Q: The site on this Deferribacter thioesterase features a tyrosine at the end of an exposed strand, beside a short helix. What does a 91-residue minibinder need there?

Target: MKVTVEVEVRYGDLDTYGHVNNVMFFRYFEVARTKAFKKDFLELMKDGVFILVVKAECEYKKPINFIDKVYVTMEVIDIGNTSFTISYTLHDNNGTIFAIGKTVMVTYDNKTNKPIKIPEKFLKIIKG

Starting binder: MSVEELEEELRRLVERFREELPEAAGDEIEYDLEVDMEREGDHIRVRFRLEVGGLELGAARDVEDLDEADDAVAMMRSIARSYIELARALQ

Folding the sequences together gives this model.
């Protein structure tokens, strides 16, 4: 599964010199996975299944300026029993790479607060 | 400036940053912080890892001069401050 979404750079995301604050890169990853999986996350929540970020990493390559066009390309690159890993590339769709990131996600049962096997319906979605 | 001098200054900046975290975290927030530096020719690759509130955060960037050294520490401070505050709010 591979998806590209555009993210909006907001004025409130910037530091004094017009560069996107480094912590915001993790929020841009979140925007991308929310846009890609919103419906699926809502379906899982109805069954009491939540997705938790347990690891996030970002390699910063170039600063993002307010006038930059920013896209996030995300891909599920590894699928475990109760976890999956998403890879992210922040880019301008014109040859510039701003950052590369990864998140490790865990599916868990909200009632027990324990990891559970990725539900089969969702497993088919992240594999496709 | 030589890469050796740059690394030495970066270590000083990181040490100052390390000294800030106990005050920000207080007694109630446990965290584990690691910062690694590796010379790669005439630049330094900095790797930052923070574990807090059951979450592991990693960040990396290259540093070629003092301005970028300041930016790297600002990156670490921004991430650490944001996620320590999140852990506090969730207690």
């Amino acid at each position: 599964m591979k998806v590209t979404v555009e993210v909006e750079v907001r004025y409130g995301d910037l530091d004094t010199y017009g560069h996107v604050n480094n912590v915001m890169f993790f929020r841009y990853f979140e925007v991308a996975r929310t846009k890609a999986f919103k419906k699926d996350f809502l379906e899982l929540m109805k069954d009491g299944v939540f997705i938790l970020v347990v690891k996030a990493e970002c390699e910063y390559k170039k600063p993002i300026n307010f006038i930059d066009k920013v896209y996030v390309t995300m891909e599920v690159i590894d699928i475990g029993n109760t976890s999956f890993t998403i890879s992210y590339t922040l880019h301008d769709n014109n040859g510039t790479i701003f950052a590369i990131g990864k998140t490790v996600m865990v599916t868990y049962d909200n009632k027990t607060n324990k990891p559970i096997k990725i539900p089969e319906k969702f497993l088919k979605i992240i594999k496709g | 400036m030589s890469v050796e001098e740059l690394e030495e200054e970066l270590r000083r900046l990181v040490e100052r940053f390390r000294e800030e975290l106990p005050e920000a975290a207080g007694d109630e927030i446990e965290y584990d912080l690691e910062v690694d530096m590796e010379r790669e020719g005439d630049h330094i690759r900095v790797r930052f890892r923070l574990e807090v509130g059951g979450l592991e955060l990693g960040a990396a960037r290259d540093v070629e001069d003092l301005d970028e050294a300041d930016d790297a520490v600002a990156m670490m401070r921004s991430i650490a401050r944001s996620y320590i505050e999140l852990a506090r709010a969730l207690q």

A: All structures and binding effects here are computed, not measured. The binder's third strand pairs with the target strand running from V53 to that tyrosine, Y60. Its second helix meets target N21, N22 and F26. The starting design is the current lead.

Q: What does M75R do, in the binder's second helix?

A: Predicted affinity decreases sharply. M75 rests against target N22 and Y60, and with arginine no reliable complex emerges. A charge probably suits this niche poorly.

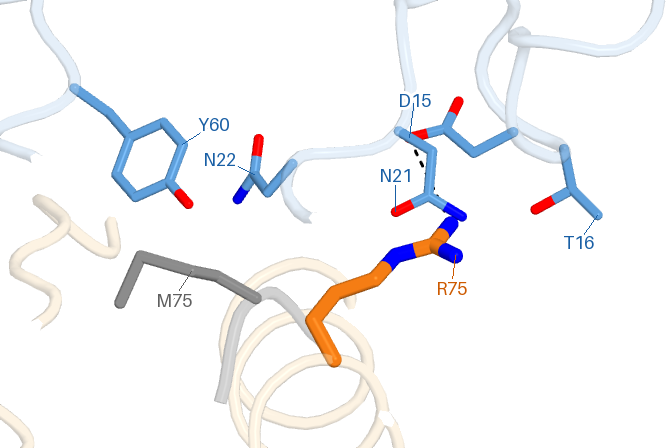
M75R near target N21, N22 and Y60, with the old side chain gray, the new one orange and target residues blue. The close-ups each come from a single predicted structure, whose polar contacts are dashed; the text counts only contacts that most of the models share.

Q: And L55E, on the third strand?

A: It is predicted to be strongly deleterious. Leucine covers target V53, V54 and K55, whereas glutamate leaves the binding mode uncertain. Nonpolar packing seems more valuable here than a charge opposite to the lysine's.

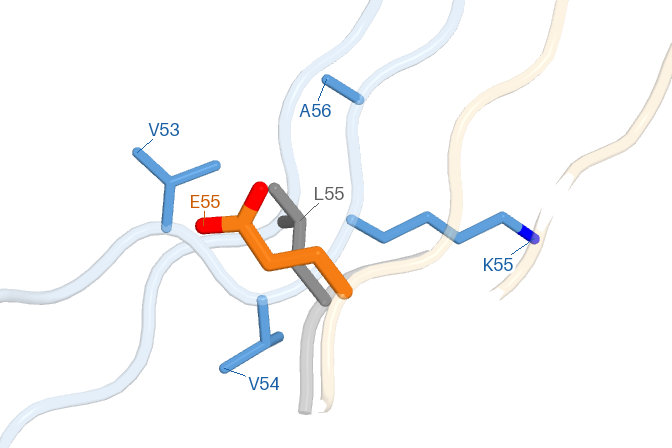
L55E beside target V53 to A56.

Q: What about the neighboring E56V?

A: This is a much poorer predicted binder. Valine keeps the backbone hydrogen bonds to target V54 and A56 and still touches K55, but loses the salt bridge to that lysine, which may contribute.

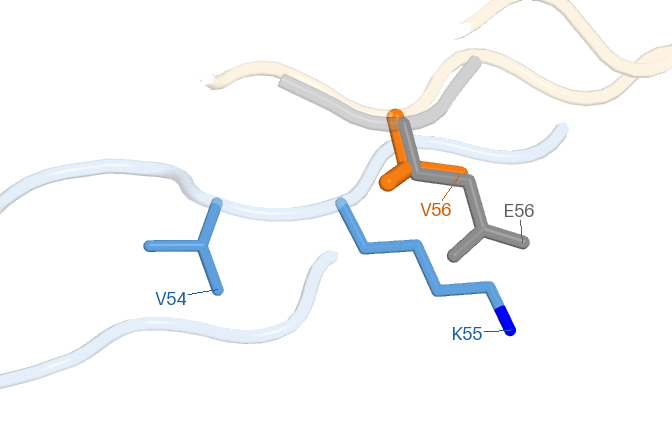
E56V with target V54 and K55.

Q: And E56N?

A: It is expected to reduce affinity, though less severely. Again the backbone bonds stay and the salt bridge goes. Binder R49 now pairs with target E57 but also approaches the like-charged K55. Polarity may make asparagine the more tolerable replacement.

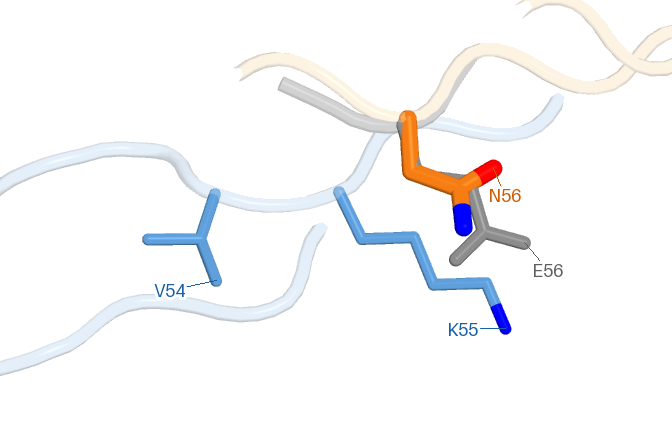
E56N with target V54 and K55.

Q: How does M75V fare?

A: Predicted affinity falls steeply, and no dependable pose remains. Valine is uncharged but short and branched, so it may fail to reach target N22 and Y60 as methionine does.

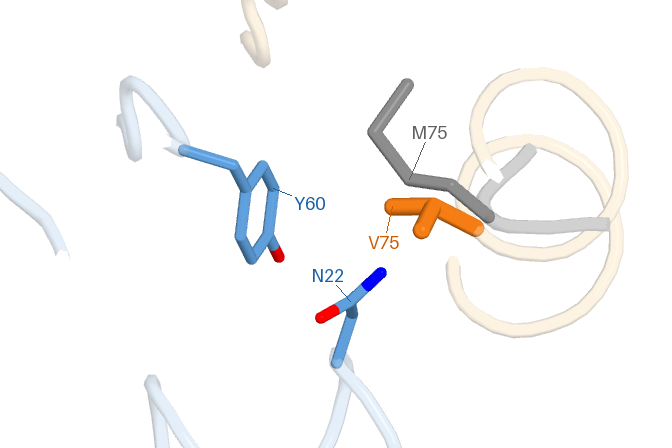
M75V near target N22 and Y60.

Q: What about A74R, just before it?

A: Predicted affinity increases. Alanine has no lasting target contact, while arginine's long side chain lies against Y17 in a target loop, plausibly extending the interface. This variant becomes the current lead.

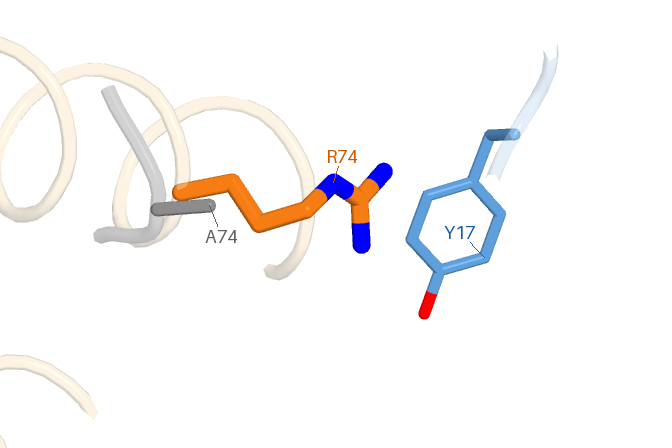
A74R beside target Y17.

Q: And E19A, in the first helix?

A: It is predicted to be roughly neutral. Neither side chain engages the target steadily, and the substitution is not kept.

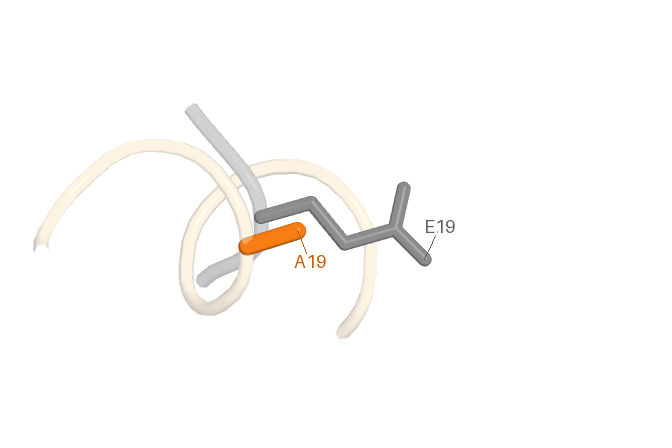
E19A, with no target residue close enough to draw.

Q: What does Y31H do, in a binder loop?

A: It is expected to reduce affinity greatly. Y31 has no stable target contact, yet the complex becomes uncertain. The contacts do not explain this; the tyrosine may support the binder's own fold.

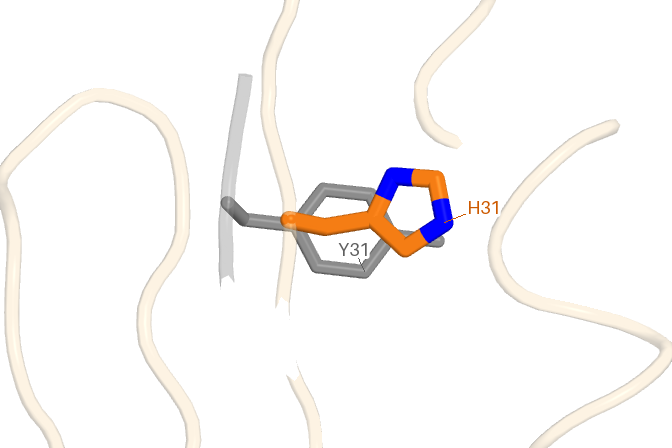
The Y31H variant laid onto the earlier pose, with no target residue close enough to draw.

Q: How about Y83W, in the second helix?

A: The variant is a far poorer predicted binder. In the current lead Y83 touches target V23, which tryptophan does not. Binder L55 also loses target V53 and K55, while L57 gains A56, suggesting that the interface shifts.

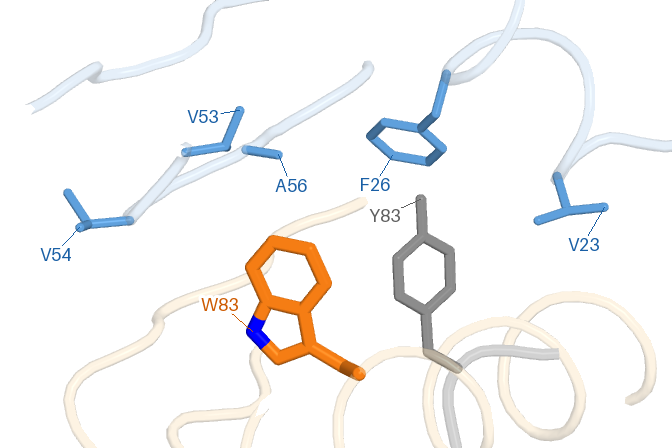
Y83W near target V23, F26 and V53.

Q: And R61A, on the third strand?

A: Predicted affinity drops markedly, with no credible pose. R61 only grazes target Y60, so that contact hardly accounts for the size of the effect.

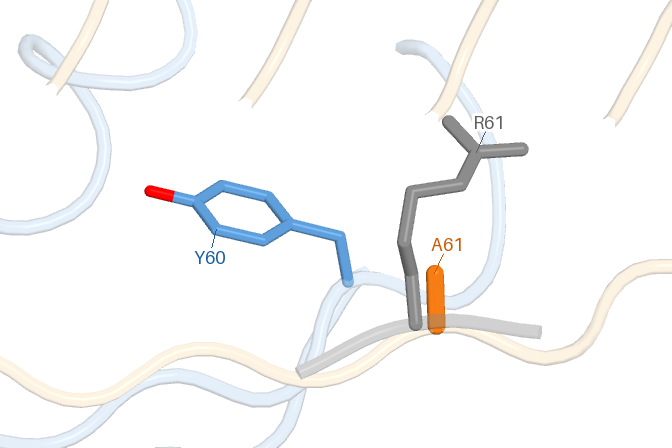
R61A beside target Y60.

Q: What happens with R74H/S78N/I79T?

A: The combination is predicted to be highly deleterious. It alters R74's packing on target Y17, S78's hydrogen bond to N21 and I79's packing on F26, and the model cannot place the binder reliably. No single substitution can be blamed.

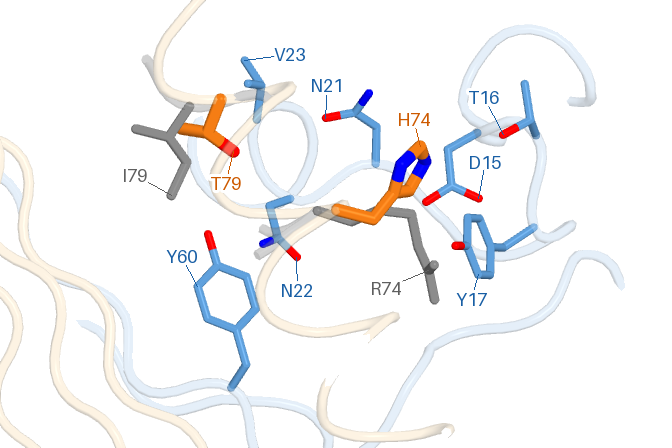
R74H and I79T near target Y17, N21, N22 and V23.

Q: What about M75Y?

A: Predicted affinity decreases greatly, again without a trustworthy complex. With arginine, valine and tyrosine all disfavored, the space by target N22 and Y60 appears to suit methionine's slim, flexible, nonpolar chain.

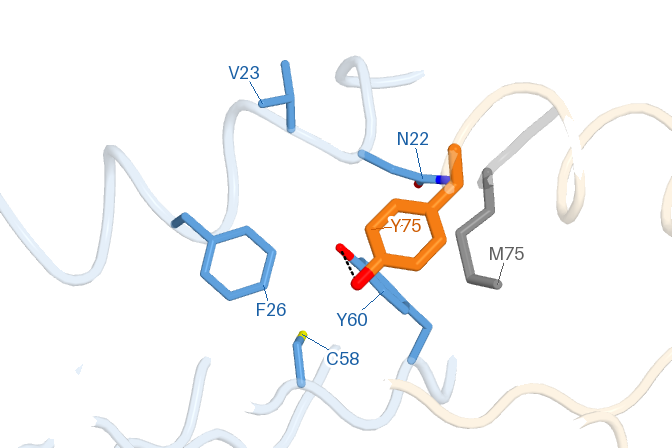
M75Y among target N22, F26 and Y60.

Q: And G58N/M75T/I79W?

A: This is a much poorer predicted binder, with no settled pose. G58 makes backbone hydrogen bonds to target A56 and C58, M75 meets N22 and Y60, and I79 meets F26. Losing methionine might suffice, but the effects cannot be separated.

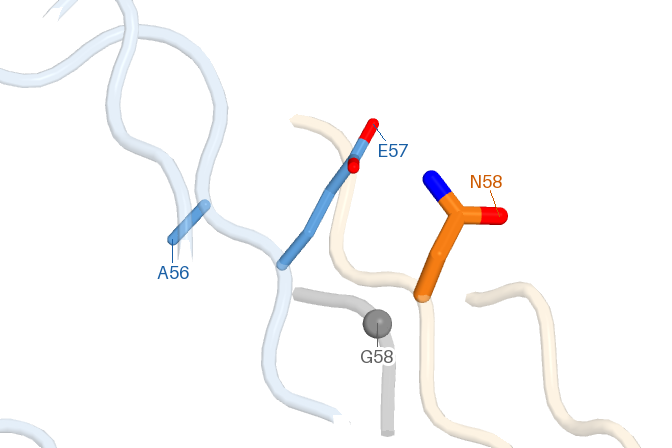
G58N beside target A56 and E57.

Q: How does Y83F fare?

A: It is expected to reduce affinity substantially. Like tryptophan, phenylalanine loses target V23, and binder L55 slips off V53 and K55 as L57 gains A56. Binder I79 also trades F26 for V23. Only a hydroxyl is removed, so that group may help position the helix.

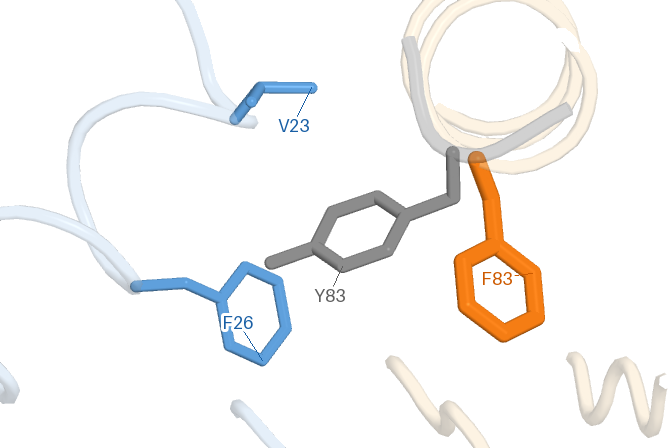
Y83F near target V23 and F26.

Q: What about A60I/S82V/Y83M?

A: Predicted affinity decreases. Binder I60 keeps the backbone bonds to target C58 and Y60 and lies against E57 and E59. V82 touches target V23 as serine does, but M83 does not. The binder's L55, S78 and I79 lose K55, N21 and F26, respectively. This resembles the other Y83 replacements, though no cause is isolated.

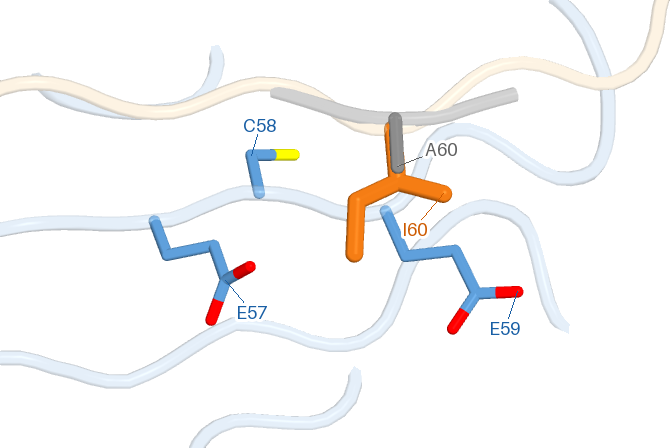
A60I beside target E57, C58 and E59.

Q: And G58I?

A: It is predicted to be beneficial. The backbone bonds to target A56 and C58 persist, and isoleucine adds packing on E57. Branched side chains also favor strands, which may steady the pairing. Binder E56 loses its salt bridge to K55, so that bridge alone may not explain the preference for glutamate. The current lead is now G58I/A74R.

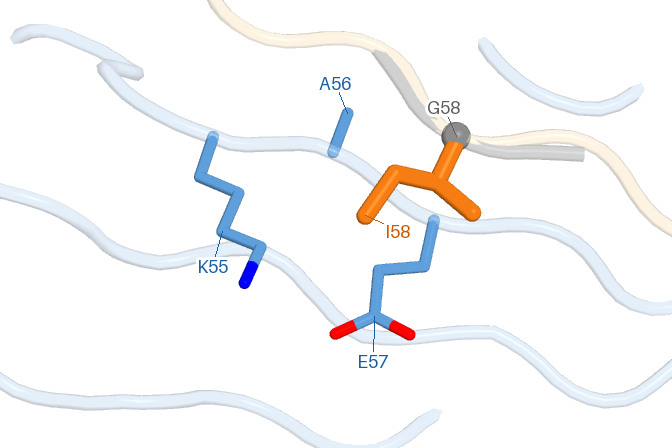
G58I alongside target K55, A56 and E57.

Q: What does V3L/A60K/S78D do?

A: Together they are expected to enhance affinity. Binder D78 hydrogen-bonds to both target N21 and N22, where serine reaches only N21. K60 retains alanine's backbone bonds and packing on target E59, whose charge may suit lysine. Position 3 stays out of steady contact. Meanwhile, binder A59 loses target Y60, and R45 nears the like-charged K61. No substitution earns individual credit, and all are carried forward.

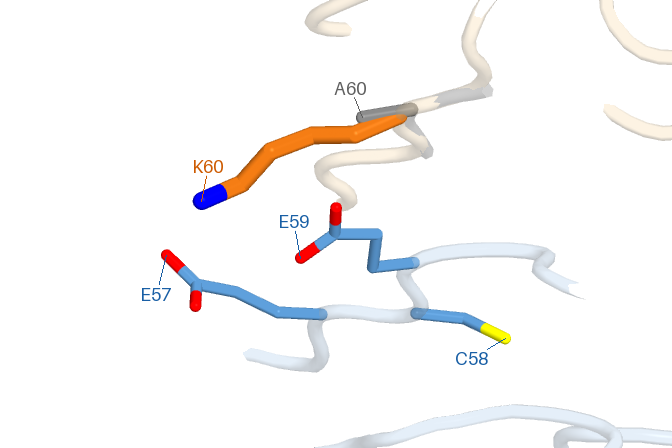
A60K beside target E57, C58 and E59.

Q: Which design comes out best overall?

A: V3L/G58I/A60K/A74R/S78D is a far better predicted binder than the start, with a confidently modelled interface.

Its sequence: MSLEELEEELRRLVERFREELPEAAGDEIEYDLEVDMEREGDHIRVRFRLEVGGLELIAKRDVEDLDEADDAVRMMRDIARSYIELARALQ

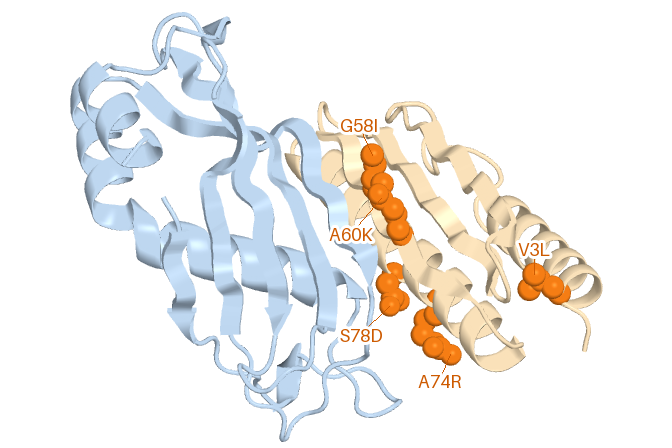
The whole final complex, with the target pale blue, the binder pale orange and side chains that differ from the start as orange spheres.

Q: What does this target want from a binder?

A: The predictions favor a paired strand backed by a closely fitting helix. On the strand, binder positions 56, 58 and 60 supply backbone hydrogen bonds, with glutamate preferred at 56 and isoleucine over glycine at 58. Nonpolar L55 covers target V53 to K55, and R61 reaches N22 and Y60 in the best design.

On the helix, they favor arginine at 74 against target Y17 and methionine at 75 against N22 and Y60. Nonpolar I79 meets F26, though it is never varied alone. D78, a hydrogen-bond acceptor for the target asparagines, and K60 have support only in combination.

They disfavor glutamate at 55, valine or asparagine at 56, alanine at 61, and charged, short or aromatic replacements for M75. Binder Y31 and Y83 are also best retained, even though neither steadily touches the target in the best design.